The target is a bacterial catechol 2,3-dioxygenase.

Target sequence: MDLKLHHVNYSTKNVKALSDFYKSLFNLTPAHAGAHTQIVSQGYDGQVEFLTDGTTEFHIAPQDLGVAFRTKQSLNPLDRGHIAFRTDDIEAFKTMLNEKGIQFADYGVWAVGGWYQIFLQDPDGTIIEVHQVDYKEAG

Starting minibinder sequence: NEAIVRSQQRFLERYKEQYEDLKERVRQNPGPNSEVLRAQLKDRLEDYEELKKLFEAFLEELRQ

Predicted starting complex, target first:
């Protein structure tokens, strides 16, 4: 199972102001148009700005204090934001978490097409996403 | 649903703790340098109150 830092999510009340800040000071540019297909029908319809420095992505997302309630999930990844790792085997990662007794919120293929997303907390309460791309459901 | 409710209660309590901490920091820093800190406190209090409202609505939905 491979794990790589993929993006940071900044969930904000003012997407334009935050996006402009990062573009101006850190020379971030929009990720390639159409690189990510948002799914807006599963409890979160905020329009995310996907930025990049060429290596790491920065997702500037509208804050949504209610998304975990609407999706009946134990963690809200869009209240203040999160850091995200990409894996090639989300099922092995979930198995490891269960073996270690670490709880996580299993969102499934949720906000981005083809991404299987889960969320967990570190000991300080930081929200961590782990996802696999090109996920296809068995059966 | 019990595990989700417990997790959301801890989340709400963390928000309460965060704004209480900011409130104490504002009290300890009464000068003009605390303008950013006071803005953060206002923001966290607003979020806490909204989260309380959303959590109560969620609990009511579960009773259906």
């Amino acid at each position: 199972m491979d794990l790589k830092l993929h993006h940071v999510n900044y969930s904000t009340k003012n997407v334009k102001a935050l996006s402009d800040f990062y573009k101006s000071l850190f020379n971030l540019t929009p990720a390639h148009a159409g690189a990510h297909t948002q799914i807006v029908s599963q409890g979160y319809d905020g329009q995310v700005e996907f930025l990049t420095d060429g290596t790491t992505e920065f997702h500037i997302a509208p804050q949504d204090l209610g998304v975990a309630f609407r999706t009946k999930q134990s963690l809200n990844p869009l209240d203040r934001g999160h850091i995200a790792f990409r894996t090639d085997d989300i099922e092995a990662f979930k198995t490891m978490l269960n073996e270690k007794g670490i709880q996580f919120a299993d969102y499934g293929v949720w906000a981005v097409g083809g991404w299987y997303q889960i969320f967990l907390q570190d000991p300080d309460g930081t929200i961590i996403e782990v996802h696999q791309v090109d996920y296809k459901e068995a059966g | 649903n019990e595990a989700i409710v417990r997790s959301q209660q801890r989340f709400l309590e963390r928000y309460k703790e965060q704004y209480e901490d900011l409130k104490e920091r504002v009290r300890q820093n009464p000068g003009p340098n605390s303008e950013v800190l006071r803005a953060q406190l206002k923001d966290r209090l607003e979020d806490y109150e909204e989260l309380k409202k959303l959590f109560e609505a969620f609990l009511e939905e579960l009773r259906q």

All structures and outcomes here were computed by a predictive model, and none was measured in an experiment.

The first mutant, F11I+F55L+F58A, was predicted to bind worse than the starting design, which remained the reference. On the binder's first helix, F11 had packed against target D79, whereas I11 only grazed target S74 and L75. On the second helix, L55 and A58 still met target F69, but with smaller side chains. Binder S7 also lost its hydrogen bond to the backbone of target S74. Removing three aromatic rings together probably left the interface too loosely filled.

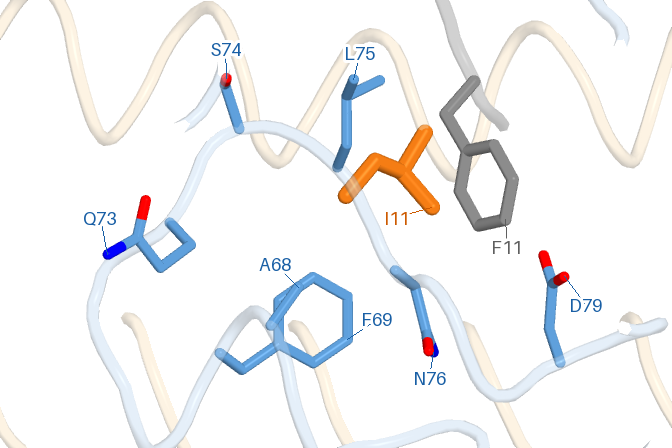
F11I, with the old side chain in gray, the new one in orange, and target residues including S74, L75 and D79 in blue. Only one of the repeated predictions is pictured each time, with dashes for its possible hydrogen bonds; the text goes by what most predictions agree on, which may be fewer bonds.

Y15F+R44K+F55Y also decreased predicted affinity, and the model could not place this mutant reliably on the target. Y15F removed the hydroxyl with which the binder had hydrogen-bonded to target D79, a plausible cost. R44K kept a positive charge at a position close to target R80, so it probably did little to ease any repulsion.

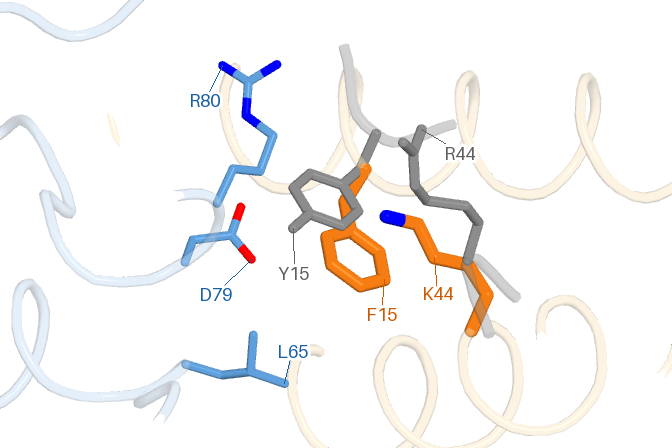
Y15F and R44K beside target L65, D79 and R80.

R14S+Y15R+F58L was predicted to bind worse. Binder R14 had only brushed the target, but Y15 had bonded to target D79 and F58 had rested on target F69. An arginine could in principle pair with that aspartate, yet no dependable binding mode emerged to show such a pairing.

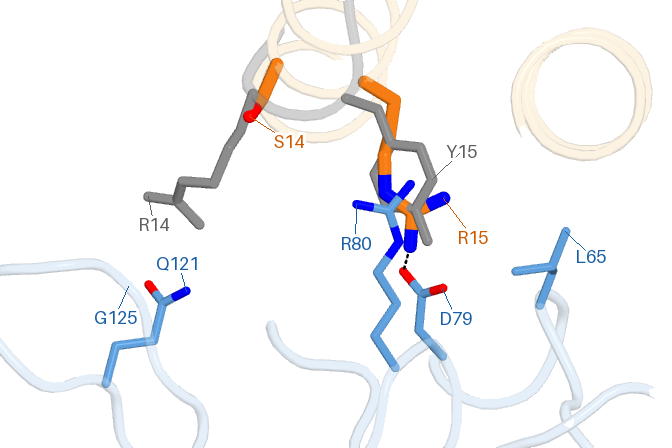
Y15R and R14S with target D79, R80, Q121 and G125.

With S7Y+Q8K+R14L, predicted affinity decreased sharply. Binder S7 and Q8 had hydrogen-bonded to the target backbone at S74 and Q73, respectively. A serine that close to the backbone may leave no room for a tyrosine ring, although the mutant's placement was too uncertain to confirm crowding.

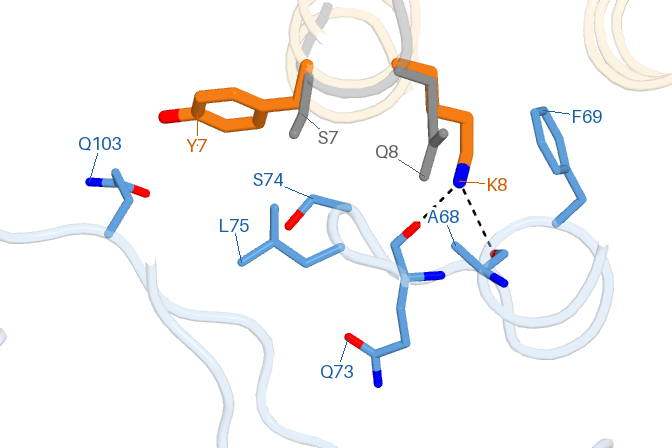
Q8K and S7Y near target F69, Q73 and S74.

E46N+L54I+F55P was predicted to bind far worse. In the reference, binder L54 lay against target L65 and F69, and binder F55 also covered that ring. Proline lacks the backbone amide hydrogen that a helix relies on, so it may have distorted this part of the second helix. The modelled complex was too doubtful to test that idea.

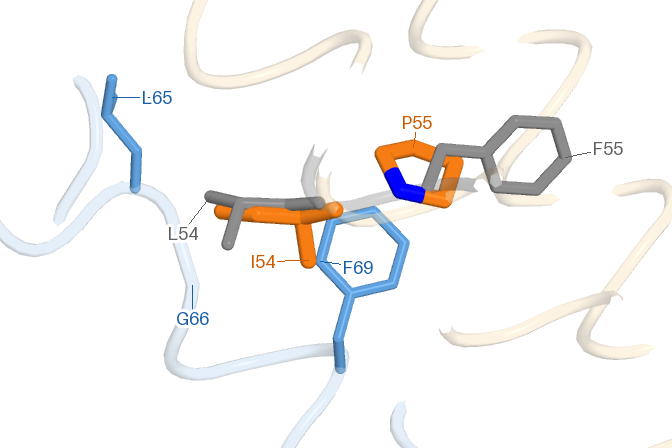
L54I and F55P opposite target L65, G66 and F69.

A large decrease in predicted affinity followed S7L+Y15F+F55I, which had no well-defined position on the target. The binder gave up the hydroxyls that had bonded to target S74 and D79, along with a ring that had touched target F69. As with tyrosine earlier, leucine may have been too bulky for position 7.

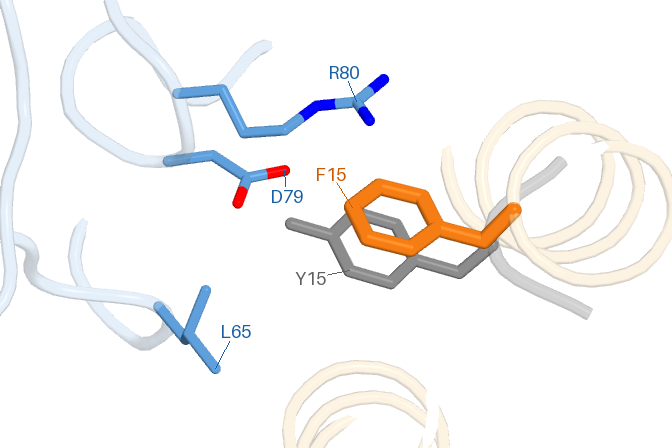
Y15F shown with target L65, D79 and R80.

D43Y+L54V+F58Y was likewise predicted to bind much worse. D43Y removed the charge behind a salt bridge to target K13, while L54V put a shorter, less helix-friendly side chain at a position facing target L65 and F69. Either could have mattered, as could the added hydroxyl at 58, but there was no trustworthy structure to inspect.

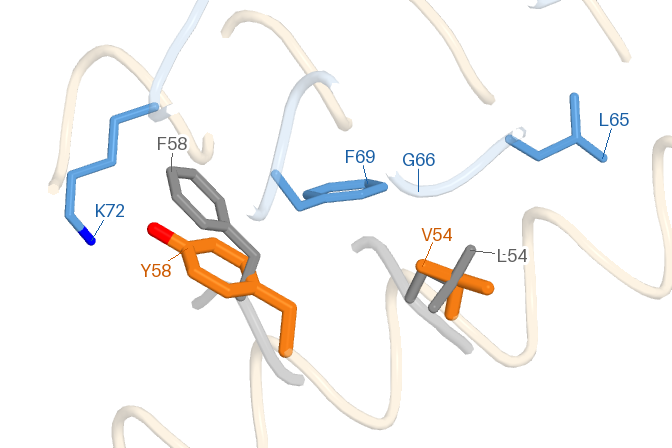
L54V and F58Y alongside target L65, G66, F69 and K72.

Predicted affinity decreased steeply for I4Y+R10T+Y15N, and its new contacts could not be assigned. Binder R10 had made no lasting contact, so the other changes were likelier causes. I4 had leaned on target K72 and Q73, where tyrosine may have fitted poorly, and asparagine at 15 may have been too short to reach target D79.

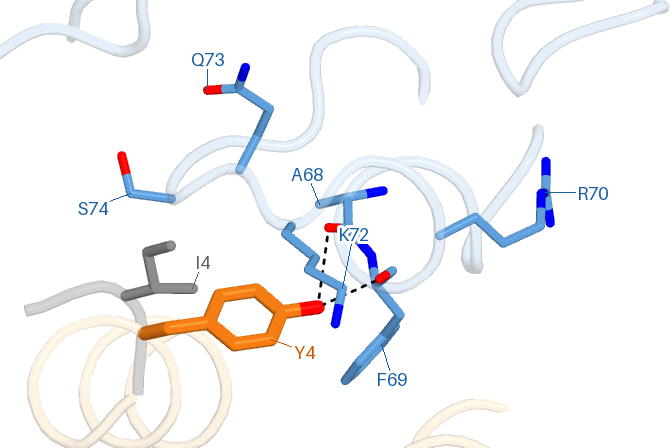
I4Y near target K72, Q73 and S74.

D47L+L54M+F55Y was predicted to bind far worse, with no settled arrangement of the two proteins. Binder D47 had formed a salt bridge with target K13, hydrogen-bonded to target Q63 and packed against target L65. Leucine could supply only the packing, so the missing polar interactions were a reasonable suspect.

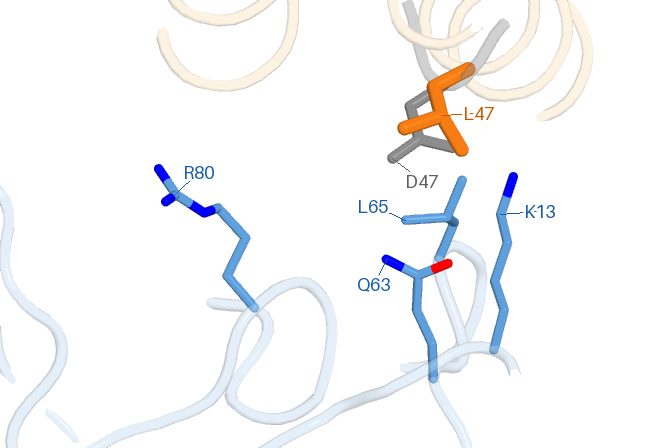
D47L among target K13, Q63, L65 and R80.

For R14L+D43Y+L54M, predicted affinity decreased. Tyrosine at 43 again ruled out a salt bridge to target K13, and a more flexible methionine replaced the leucine lying on target L65 and F69. The model left the docking unresolved, so these explanations rested on the old contacts alone.

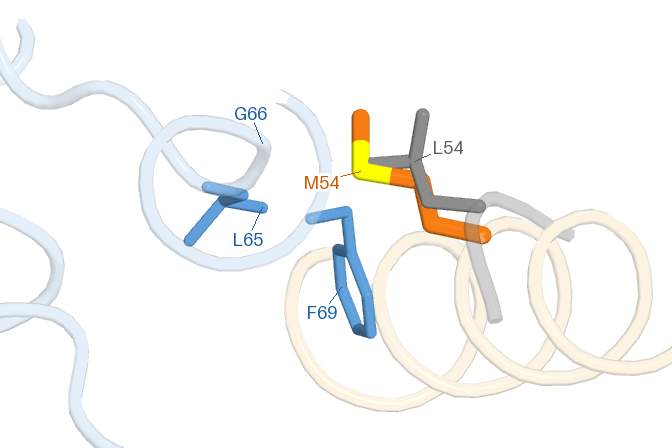
L54M facing target L65, G66 and F69.

S7A+F11M+Y15H was predicted to bind better and became the reference. Binder A7 lost the serine's hydrogen bond but stayed against target S74, suggesting that small size mattered more there than the hydroxyl. Whereas F11 had pressed on the charged target D79, M11 packed against target F69, a more natural partner for a nonpolar side chain. H15 preserved the hydrogen bond to target D79. The set succeeded even though binder D47 now lay near the like charge of that aspartate, and no single mutation could be credited.

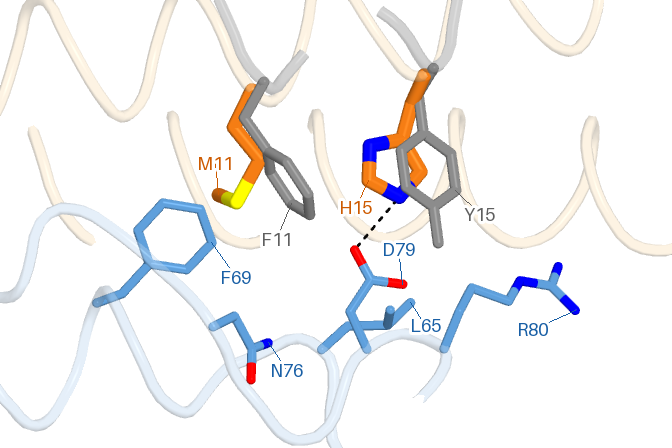
F11M and Y15H with target F69, N76, D79 and R80.

Made on this new reference, I4V+E50D+F58Q was predicted to bind worse. Binder V4 kept contact with target K72 and added Q73, but the shortened D50 hardly reached target L65. Q58 still met target F69, with a polar amide in place of an aromatic ring. Poorer nonpolar packing seems to have outweighed a new salt bridge between binder E46 and target K13.

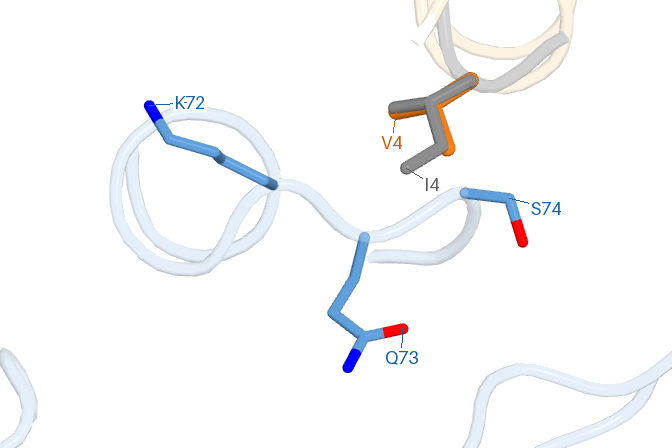
I4V next to target K72, Q73 and S74.

R10M+D43I+F58T greatly decreased predicted affinity. Binder position 10 stayed out of steady contact. D43 had formed salt bridges with target K13 and R80 in this reference, whereas I43 merely skimmed the lysine, and T58 retained little of the phenylalanine's contact with target F69. Binder D47 also lost its bridge to target R80. The second helix thus appeared to loosen at both its charged and its hydrophobic contacts.

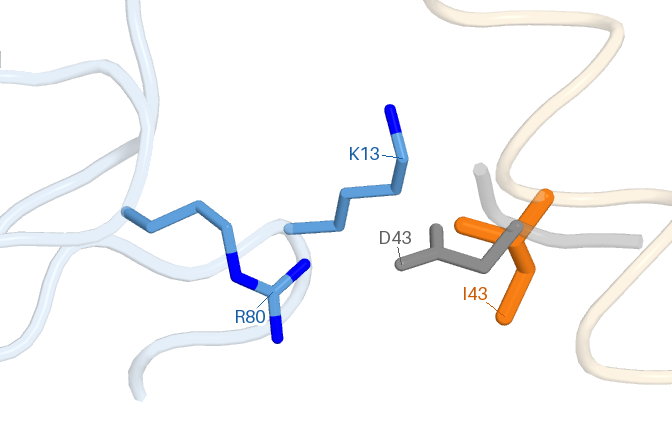
D43I beside target K13 and R80.

The mutant R14V+D47N+E50Q was predicted to bind worse. Binder N47 and Q50 both kept their packing against target L65, and V14 lost only a marginal contact. However, D47's salt bridges to target K13 and R80 and its bond to target Q63 gave way to a hydrogen bond with the lysine. Binder E46 gained a bridge to target K13, while binder D43 lost its bridge to target R80. Removing negative charge near these basic residues was probably unfavorable.

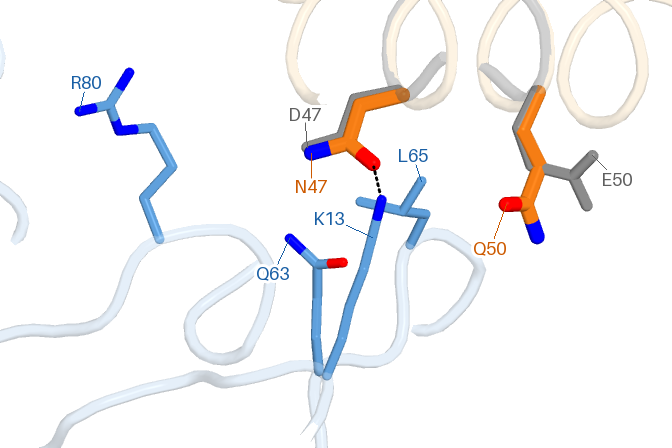
D47N and E50Q with target K13, Q63, L65 and R80.

Predicted affinity increased with Q18D+Q28R+L51V, and all three mutations were carried forward. Binder Q18 had lacked a stable partner, but D18 packed against target R80 and formed a salt bridge with it. V51 maintained the leucine's contacts with target L65 and F69, and position 28 remained uninvolved. The new charge pair was the most visible explanation, though it was not tested alone. It came with the loss of binder D43's salt bridges and of the bond from binder D47 to target Q63.

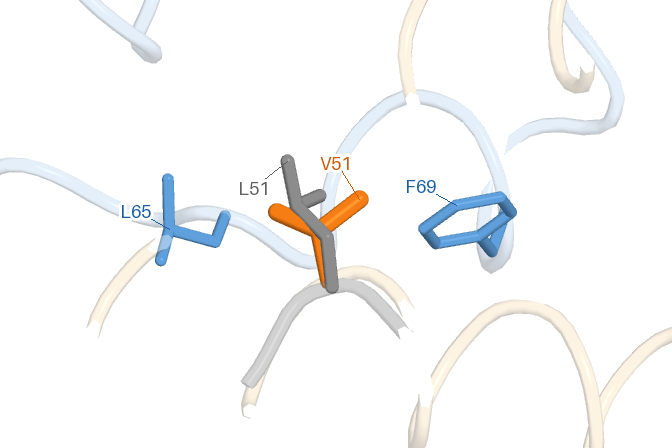
L51V opposite target L65 and F69.

Against that updated reference, E50A+L54F+F58M was predicted to bind worse. Binder F54 kept its contacts with target L65 and F69 and added G66, while binder Q8 gained a bond to the backbone of target A68. But A50 scarcely touched target L65, and M58 stayed on target F69 without reaching K72 as the phenylalanine had. Together with E50D, this hinted that position 50 needed a long side chain.

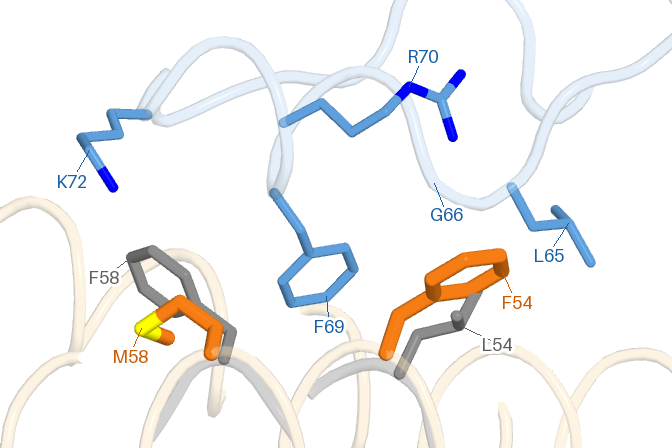
L54F and F58M near target L65, G66, F69 and K72.

Q8Y+M11Y+E35A left predicted affinity essentially unchanged, so the reference was kept. Binder Y8 preserved the glutamine's bond to the backbone of target Q73 and added another to that of A68. Y11 stayed on target F69 and gained hydrogen bonds to target N76 and the L65 backbone, while position 35 had no steady contact. Meanwhile, packing was lost between binder D18 and target R80, and between binder V51 and target F69. Those losses, or the cost of burying polar groups, may have cancelled the gains.

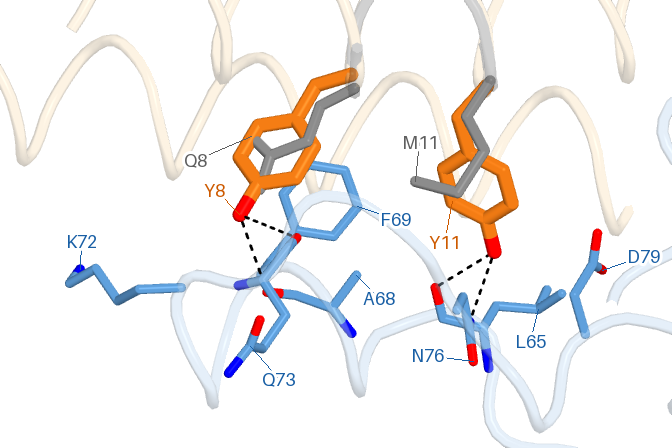
Q8Y and M11Y among target L65, A68, F69, Q73 and N76.

With D47E+L54F+F55A, predicted affinity decreased. The longer binder E47 reached target Q63 and R80 but gave up the salt bridge to target K13. F54 again added contact with target G66, and A55 still touched target F69 with much less surface. The contacts did not clearly explain the result, although both mutants containing L54F had lost ground.

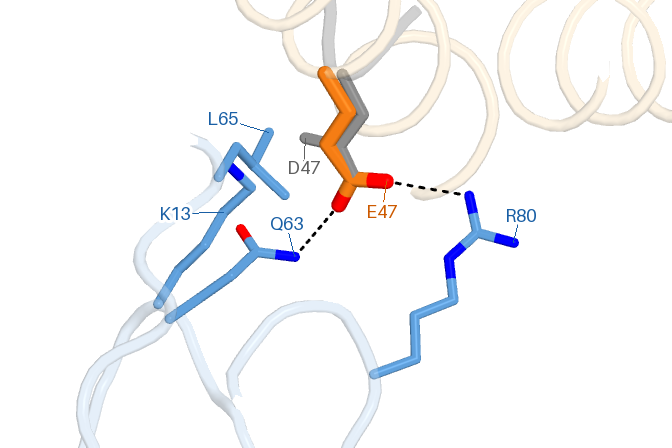
D47E surrounded by target K13, Q63, L65 and R80.

I4L+Q8Y+F55L was predicted to bind better and replaced the reference. Binder L4 packed against target Q73 as well as K72. Y8 again hydrogen-bonded to the backbones of target A68 and Q73, while lying against A68 and F69. Binder M11 shifted from target F69 to A68 and L75, and binder L54 picked up target G66. Binder L55 and V51 largely let go of target F69. Because Q8Y had also appeared in a neutral mutant, any benefit from it may have depended on its neighbors, such as a methionine flexible enough to move aside.

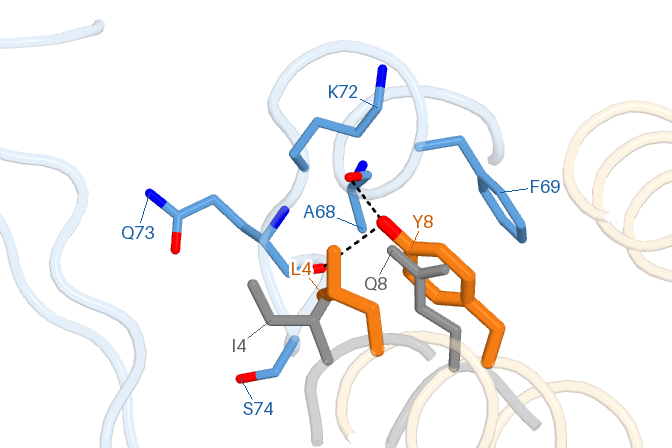
Q8Y and I4L with target A68, F69, K72 and Q73.

This last reference was the best design overall. It carried I4L+S7A+Q8Y+F11M+Y15H+Q18D+Q28R+L51V+F55L, had a confidently modelled interface, and was predicted to bind far better than the starting design.

Final sequence: NEALVRAYQRMLERHKEDYEDLKERVRRNPGPNSEVLRAQLKDRLEDYEEVKKLLEAFLEELRQ

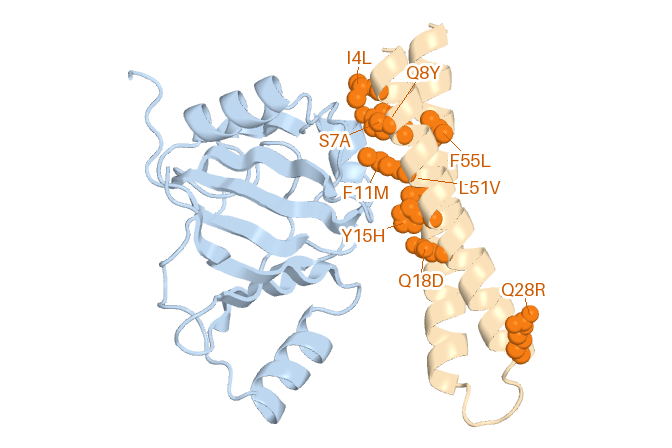
The whole final complex, with the target in pale blue, the binder in pale orange and side chains that differ from the start as orange spheres.

Against this target, the predictions favored a first helix fitted closely to the target's surface from A68 to R80. That meant an aliphatic residue at binder position 4 on target K72 and Q73, a small one at 7 against target S74, a tyrosine at 8 bonding to the target backbone, and a flexible nonpolar residue at 11. Further along, they favored histidine at 15, hydrogen-bonded to target D79 and R80, and an acid at 18 paired with that arginine.

On the second helix, the predictions favored aspartate at binder position 47 for target K13 and Q63, a long side chain at 50 and an aliphatic one at 51 over target L65, and leucine at 54 with phenylalanine at 58 around target F69. Position 55 tolerated leucine in the final setting. Mutants were predicted to bind worse when they included bulk at 7, loss of the acid at 43 or 47, a shorter residue at 50, proline within the helix, or any of the tested replacements for binder L54 or F58. Since every mutant combined several changes, these preferences were inferred from patterns across mutants.